# A nanobody against an AtuA-like ferredoxin-fold protein

The surface covered by this nanobody was a stretch of β-sheet and its adjoining loops on a bacterial AtuA-like ferredoxin-fold domain-containing protein. It offered aromatic and aliphatic side chains, several charges and exposed loop backbone.

Target sequence: MRVMLHEVAHCRAGDKGDTSILSLFPFDDRHFADLEREVTTERVREHLAGQVRGEVVRYVLPKLCALQFRCRQALDGGVTTSLALDTHGKGMSSRLLAMEIELSG

Starting nanobody: EVQVVESGGGLVQPGGSLRLSCAASGFTGDFAQTVVGWYRQAPGNQHERVAIIVDEENTYYPDSVKGRFTISRDNAKNTGYLQMNSLKSEDTAVYYCATTDFRGDDEAEEYWGQGTQVTVSS

Structure prediction before any mutation:
């Protein structure tokens, strides 16, 4: 079953220097395996290509059932430049949550 | 290195309340930037995340504890809390606090303590 990430997960964005930190976790822990399988560094990099110039590193946090992505050399200007298209001031977390994934079952 | 110490567990009757504390120390980063959560494990079961706090206002709970458990944090004290109300026998478990520390841009690690026992029995 294909869903948008925002239907099954929450994502928070934070910053440290030029690095954006995205914490992604499911509303229901039973979907964590689907998130881990589907939300890869490659897909995150592709999905955020206009906003991230550097590496995307993924950390798997099994006790918290969360994934965290560190996106180096993130370009806040990409989000700022497209404010007319992003009427709600959405950052990288909102854009990530627009990714489609396949749920098992 | 990060150390996490859980406390506040004990024996309580059904319907009772407990407040768990999660004291963290030794962070190289800022505790306010961490994700903090609680999970529990009873003998023979997989662990279950029972609360997560992403920032001071964004919290999430599974249906099994929603409305009964409240996670919070005091970043000035590097401490997380889990308020547990209306406790049931099914809540009996060892409760662990987990958090993260980012050691530069290349590494992140998840840390947890030895846990604190919660026993709900009449």
């Amino acid at each position: 079953m294909r869903v948008m990430l925002h239907e099954v997960a929450h994502c928070r964005a934070g910053d440290k220097g030029d690095t954006s930190i995205l914490s992604l976790f499911p509303f229901d822990d039973r979907h964590f395996a689907d998130l881990e399988r589907e939300v890869t560094t490659e897909r995150v990099r592709e999905h955020l290509a206009g906003q991230v110039r550097g590496e995307v590193v993924r950390y798997v946090l099994p006790k918290l059932c969360a994934l965290q992505f560190r996106c180096r050399q993130a370009l806040d200007g990409g989000v700022t430049t497209s404010l007319a298209l992003d009427t709600h001031g959405k950052g990288m977390s909102s854009r990530l949550l627009a990714m489609e994934i396949e749920l098992s079952g | 290195e990060v150390q996490v110490v859980e406390s506040g567990g004990g024996l309580v009757q059904p319907g009772g309340s407990l407040r768990l504390s999660c004291a963290a120390s030794g962070f190289t980063g800022d505790f306010a930037q961490t994700v903090v959560g609680w999970y529990r494990q009873a003998p023979g079961n997989q662990h279950e995340r029972v609360a997560i706090i992403v920032d001071e206002e964004n919290t999430y709970y599974p249906d099994s504890v929603k409305g009964r458990f409240t996670i919070s944090r005091d970043n000035a004290k590097n401490t997380g809390y889990l308020q547990m109300n209306s406790l049931k026998s099914e809540d009996t478990a060892v409760y662990y606090c987990a958090t993260t520390d980012f050691r530069g841009d290349d590494e992140a690690e998840e840390y947890w303590g030895q846990g604190t026992q919660v026993t709900v029995s009449s």

Numbering is sequential along each chain rather than by an antibody scheme. All structures and binding effects here are model predictions, not experimental observations.

Initially, the binder's CDR2 lay over target H10, R12, F25 and F27. Its framework and CDR3 enclosed the target's P62–L64 loop, and CDR3 continued toward target Y59, Q68, R70 and R72. Each variant edited the current lead, the best binder so far, and its edits were kept only if it outperformed that lead.

## Around target F25 and F27

The first variant combined V36I and Y60I. Binder V36 grazed target L64, while binder Y60 lay against target H10, F25 and F27. The result was a far stronger predicted hit than the starting design. I36 remained marginal, and I60 kept only target F27, while binder V35 gained target F25 and binder V54 gained target H10. Removing the bulky tyrosine may have let these neighbours settle onto the sheet, though neither edit was tested alone. Both were carried forward.

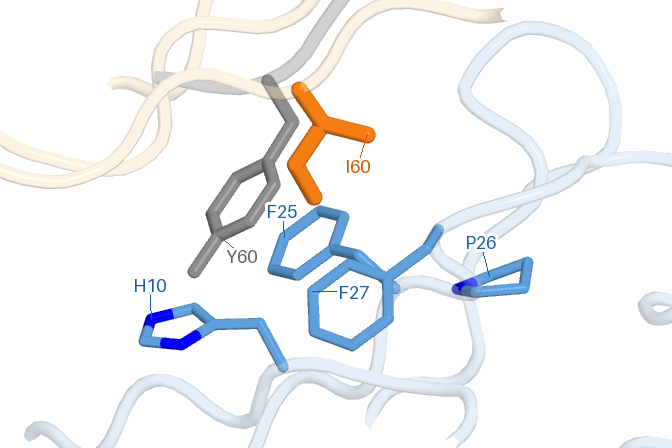
Y60I beside target H10, F25 and F27, with the old side chain gray, the new one orange and target residues blue. Dashes in these pictures mark polar contacts in a single prediction; only those that persist from model to model count as bonds in the text.

V35Q and A98I replaced a valine touching target R12 and F25 and an alanine touching target L64. With these edits, the binder was expected to grip more loosely than the current lead. Q35 kept target F25 and I98 added target K63, but binder H47 lost its hydrogen bond to the target P62 backbone. Crowding at the loop, or an amide on a hydrophobic surface, could account for the loss.

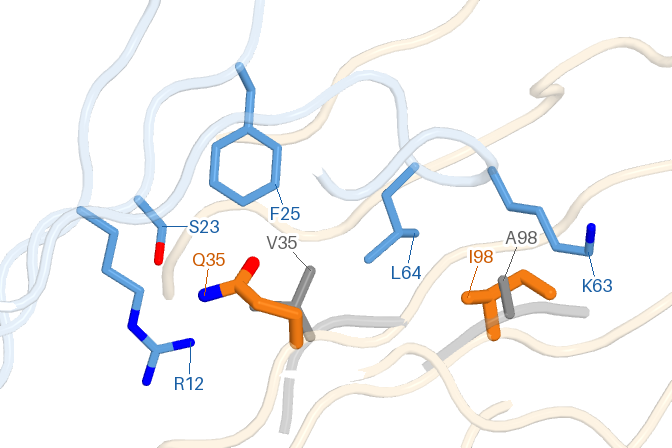
V35Q and A98I near target R12, F25, K63 and L64.

V35T changed the same valine, while D105N replaced an aspartate salt-bridged to target R72. Against the current lead, the prediction was roughly equivalent. T35 hydrogen-bonded to target R12 and touched target F25 and L64, whereas N105 had no stable partner. Either the bridge mattered little or the threonine compensated.

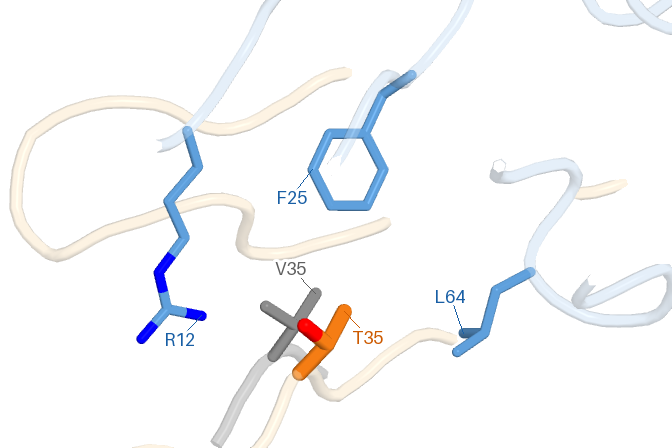
V35T with target R12, F25 and L64.

## CDR2 and CDR3 along the sheet

V54Y and N58Q altered two residues resting on target H10, the valine also touching target F25. This variant was predicted to bind worse. Y54 hydrogen-bonded to target H10 and reached R12 but left F25, and binder Q58 scarcely met the histidine. The new polar contact may have been poor compensation for hydrophobic packing.

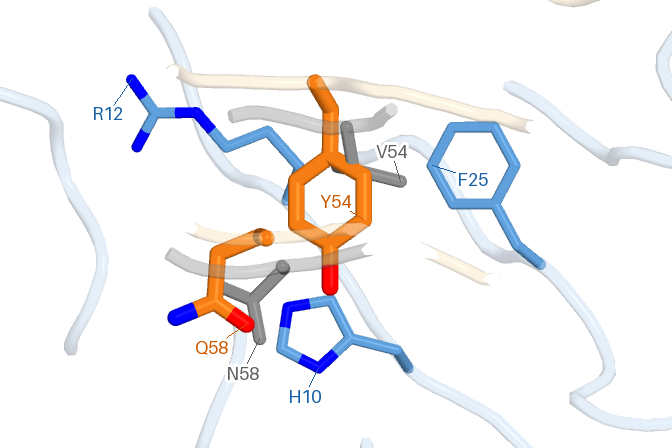
V54Y and N58Q beside target H10, R12 and F25.

Next came R103N and D106K. The arginine's backbone had hydrogen-bonded to target K16, and the aspartate had brushed target Y59. In a word, the prediction was neutral. N103 only skimmed target K16 and I21, and K106 target R70, suggesting that both positions were peripheral in this lead.

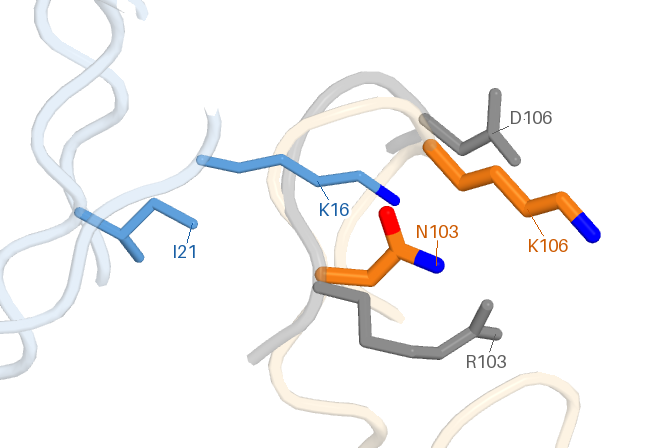
R103N and D106K with target K16 and I21.

V54R and R103E put a positive charge where valine met target H10 and F25, and reversed the charge beside target K16. The model suggested that this greatly hindered recognition. E103 formed a salt bridge with target K16, but R54 abandoned both of valine's partners for target R12. Lost packing and adjacent positive charges probably outweighed the bridge.

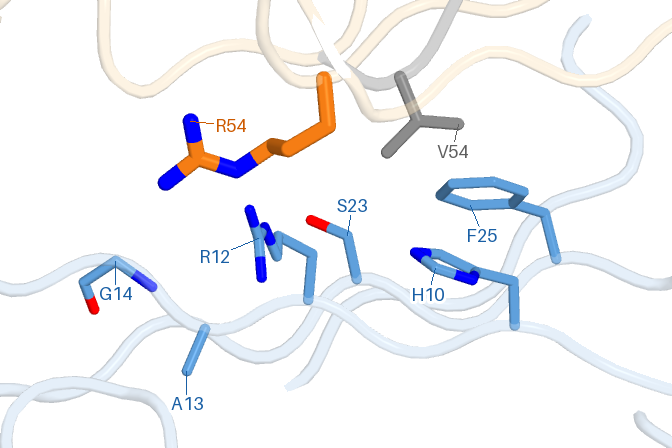
V54R near target H10, R12 and F25.

## The P62–L64 loop and neighbouring strands

N58S changed the asparagine on target H10. Its companion, E110V, replaced a glutamate that lay along target L61 through L64 and hydrogen-bonded to the K63 and L64 backbone. This binder was a far weaker predicted hit. S58 gained a hydrogen bond to target H10, but V110 barely reached target L61. Valine's side chain cannot accept hydrogen bonds from backbone amides, so a released loop was the likeliest cause.

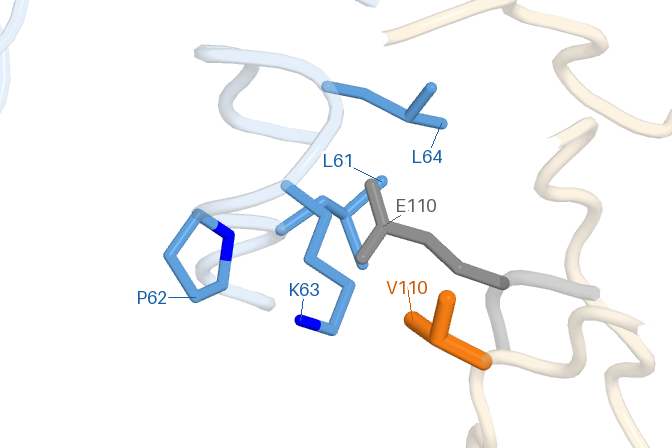
E110V beside target L61, P62, K63 and L64.

F102Y and D106T altered a ring resting on target R12 and the aspartate grazing target Y59. The modelled grip was about as tight as the current lead's. Y102 lay against target I21 and Q68, while T106 brushed target R70. The ring apparently traded one surface for a comparable one.

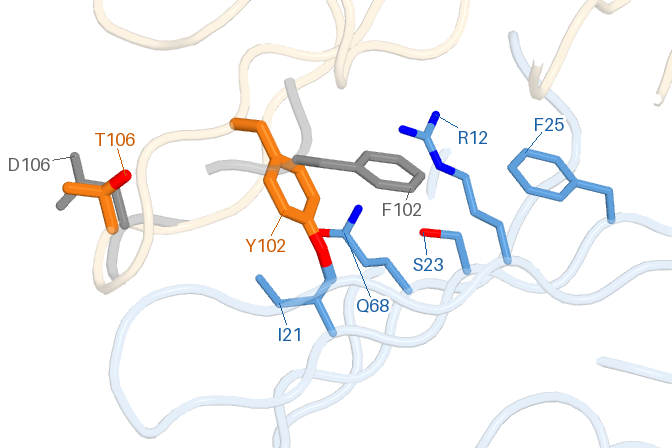
F102Y and D106T with target R12, I21 and Q68.

V54T and E110L changed both the valine on target H10 and F25 and the glutamate holding the target loop. Against the current lead, predicted binding was far weaker. No reliable pose emerged, leaving no contacts to interpret, although leucine would also lack glutamate's hydrogen-bond acceptors.

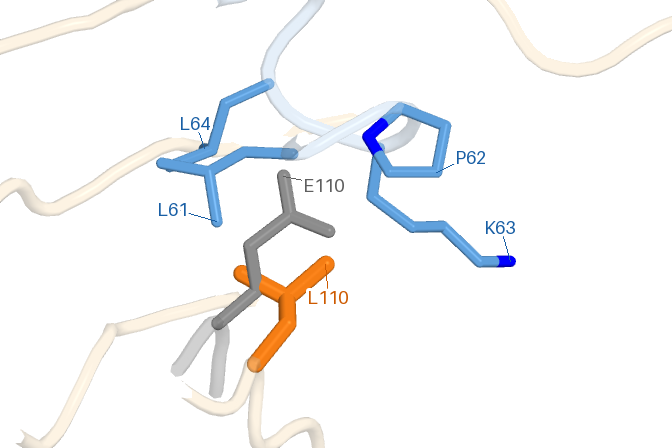
E110L with target L61 through L64.

V54T returned with D105E, which lengthened the aspartate paired with target R72. The variant was computed to bind much worse. T54 kept target F25 but lost H10, while E105 retained the bridge and added backbone hydrogen bonds to target Y59 and R70. Binder H47 and I60 lost target P62 and F27, respectively. A hydroxyl may suit position 54 poorly, but the longer acid could also have disturbed the fit.

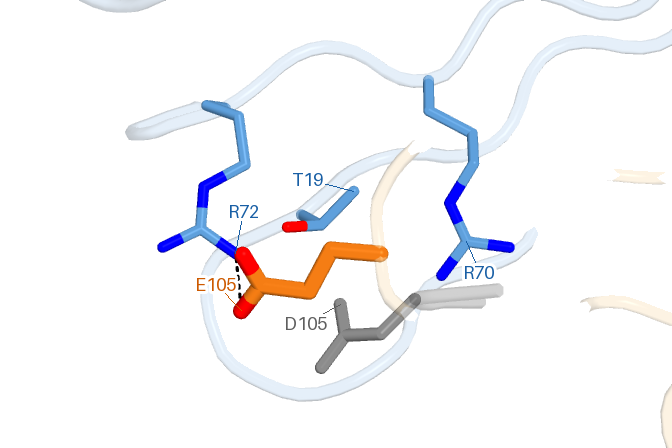
D105E near target T19, R70 and R72.

G104L and A108G replaced a glycine skimming target K16 and R70 and an alanine resting on target Y59. Neutral best summed up the prediction. L104 reached target K16 and T19, while G108 nearly lost the tyrosine, so a small gain may have offset a small loss.

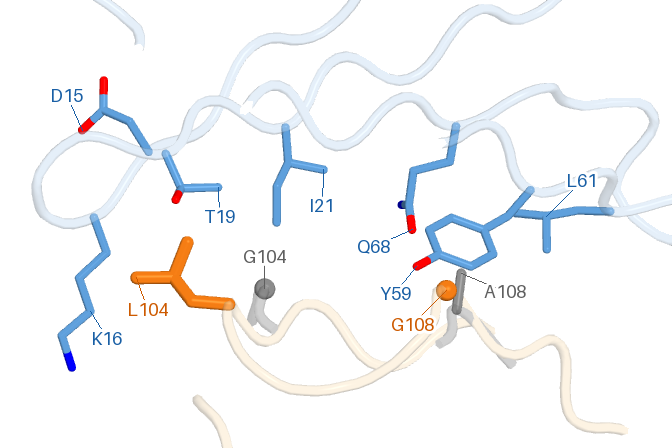
G104L and A108G with target K16, T19 and Y59.

G37N added a side chain where glycine grazed target L64, and V54I enlarged the valine on target H10 and F25. The model indicated greatly impaired recognition. Local contacts actually grew, with N37 meeting target L64 and I54 adding target R12. However, binder H47 and R49 lost hydrogen bonds to target P62 and D29, respectively, suggesting that the extra bulk displaced the framework.

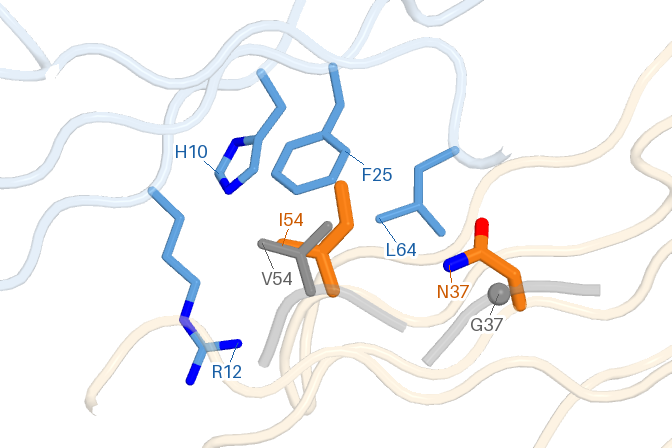
V54I and G37N with target H10, R12, F25 and L64.

## The surface around target Y59, L61 and L64

T100V and G104D changed a threonine against target L64 and the glycine near target K16 and R70. The binder was a comparable predicted hit to the current lead. V100 touched target L61 and L64, and the D104 backbone hydrogen-bonded to target R70. Valine's resemblance to threonine may explain the tolerance, but the added contacts brought no evident benefit.

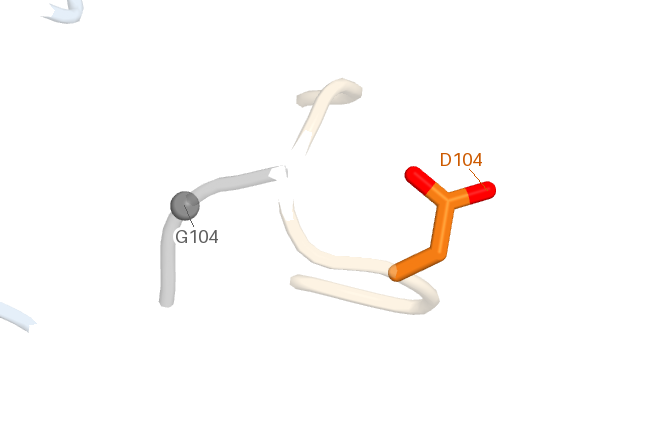
G104D, with the old binder laid onto the new pose and no target residue near enough to draw.

V35L and A108Y enlarged the valine on target R12 and F25 and the alanine on target Y59. With both made, the binder was expected to grip more tightly. L35 spanned target F25 and L64, while Y108 covered target Y59, L61 and Q68 and hydrogen-bonded to that glutamine. Both plausibly filled spare hydrophobic space, though their contributions were not separated. This variant became the current lead.

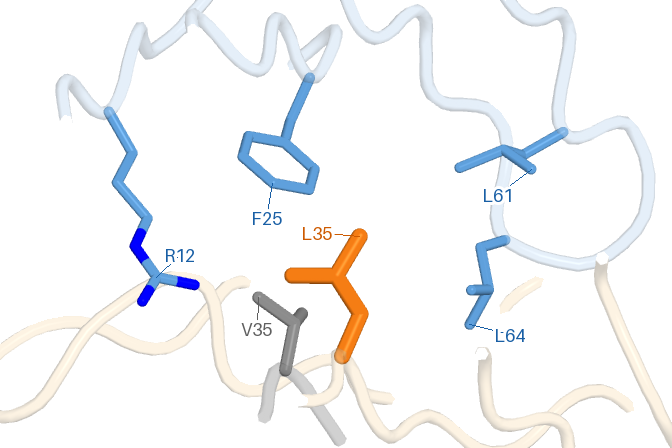
V35L among target R12, F25, L61 and L64.

## The polar rim and CDR3

N58I replaced the asparagine on target H10. Alongside it, D106I replaced an aspartate that now formed a salt bridge with target R72 and a backbone hydrogen bond to target Y59. Against the current lead, the prediction was weaker. I58 kept the histidine, but I106 lost both interactions and merely grazed target R70. Position 106 had tolerated change earlier, so its acid may have mattered only once engaged.

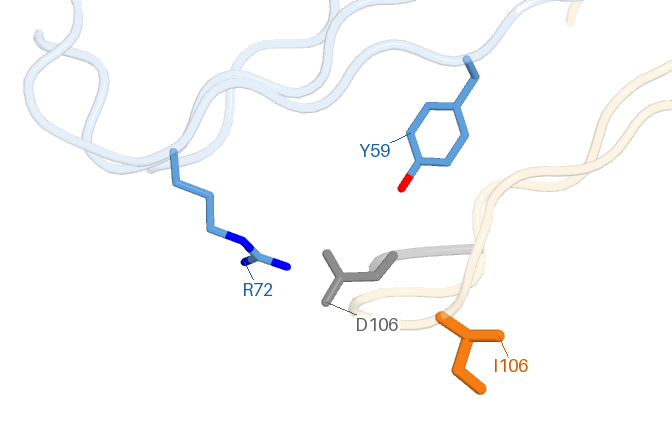
D106I beside target Y59 and R72.

Q33D changed a glutamine brushing target R12, and D105E an aspartate whose backbone now hydrogen-bonded to target R70. This variant was predicted to bind worse. D33 found no steady partner, E105 only skimmed target R72, and binder D55 lost target H10 and R12. The cost may therefore have been shared between CDR2 and CDR3.

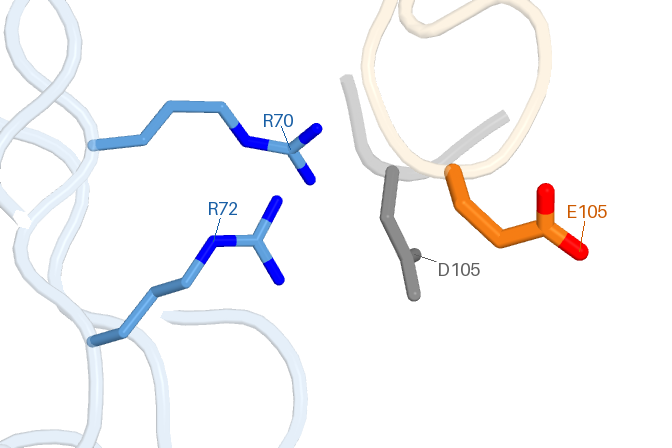
D105E with target R70 and R72.

D105E was then paired with T34S, at a threonine without lasting target contact. In a word, the prediction was worse. S34 stayed unengaged, E105 lost the bond to target R70, and binder D55 again released target H10 and R12. The repetition pointed to the longer acid, without isolating it.

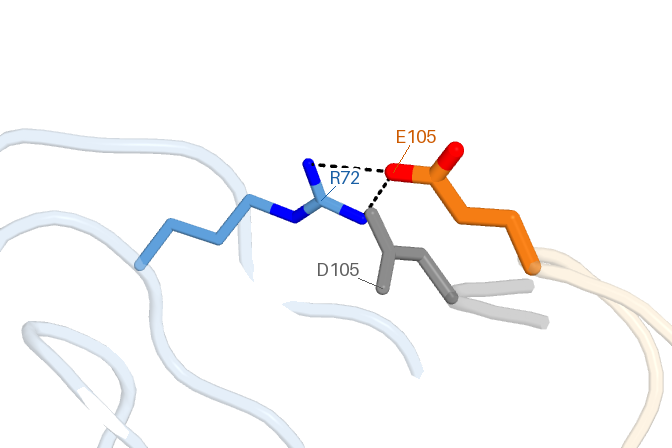
D105E near target R72, with the old binder laid onto the new pose.

Q33D and L35I altered the glutamine near target R12 and the leucine spanning target F25 and L64. The model suggested poorer recognition. D33 formed a salt bridge with target K16 and I35 kept both partners, but binder V54 and D55 lost target H10. Isoleucine's branching near the backbone may have nudged CDR2, though Q33D could equally have been responsible.

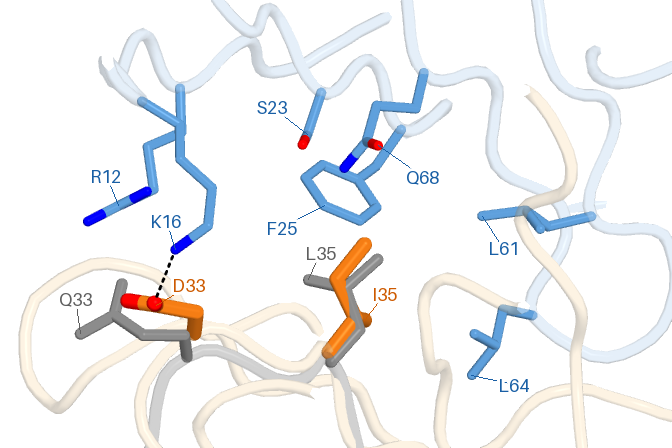
L35I and Q33D with target R12, K16, F25 and L64.

T100V and G104T replaced a threonine now on target L61 and a glycine with no stable contact. This binder was a far weaker predicted hit. V100 kept target L61 and T104 brushed target Y59, but the pose shifted: binder H47 lost target P62, and binder R49 lost its backbone bond to target D29 and its packing on target L64. Since T100V had been tolerated before, a β-branched residue at 104 may have reshaped CDR3, although the lead had also changed.

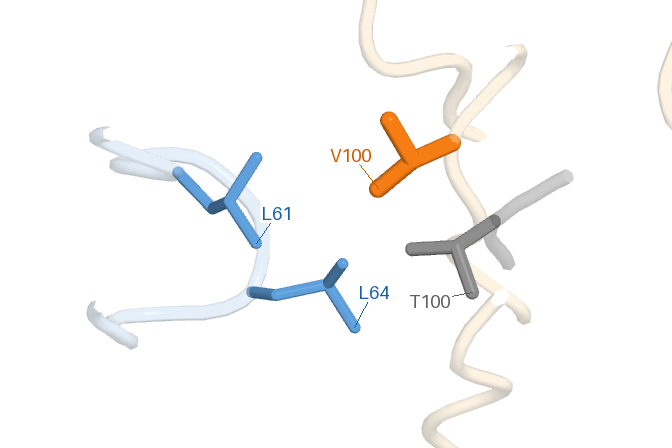
T100V beside target L61 and L64.

## What this surface wants

The best design overall carried V35L, V36I, Y60I and A108Y. It was predicted to bind far better than the start, with a confidently modelled interface.

Final nanobody: EVQVVESGGGLVQPGGSLRLSCAASGFTGDFAQTLIGWYRQAPGNQHERVAIIVDEENTIYPDSVKGRFTISRDNAKNTGYLQMNSLKSEDTAVYYCATTDFRGDDEYEEYWGQGTQVTVSS

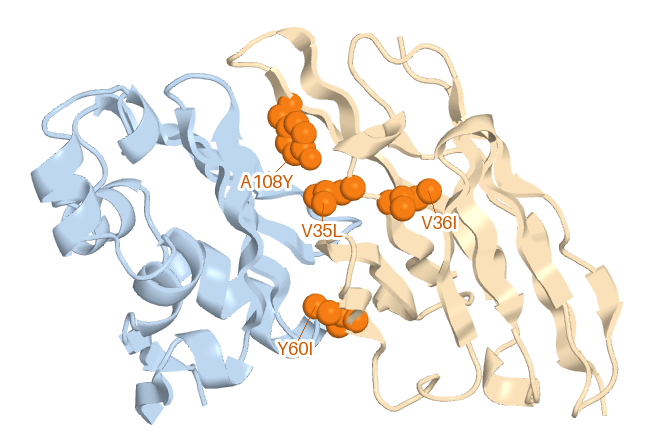
The final complex, with the target pale blue, the binder pale orange and side chains that differ from the start as orange spheres.

The predictions favored a polar hold on the target's loop backbone: binder E110 bonding to target K63 and L64, binder H47 to target P62, and binder R49 to target P26, L64 and C65, with a salt bridge to target D29. Binder Y39 and W112 supported this by lying against target K63.

On the sheet and its edge, they favored closely sized hydrophobic groups in the binder: leucine at 35, valine at 54, isoleucine at 60 and tyrosine at 108. At the rim, they favored keeping binder D55 and N58 by target H10, and aspartates at 105 and 106 by target R70 and R72.

They disfavored replacing binder V54 or E110, adding bulk at 37 or 98, lengthening D105, and combining T100V with G104T. Because edits came in pairs, these preferences remain inferences, but new local contacts repeatedly failed to help when the framework's bond to target P62 gave way.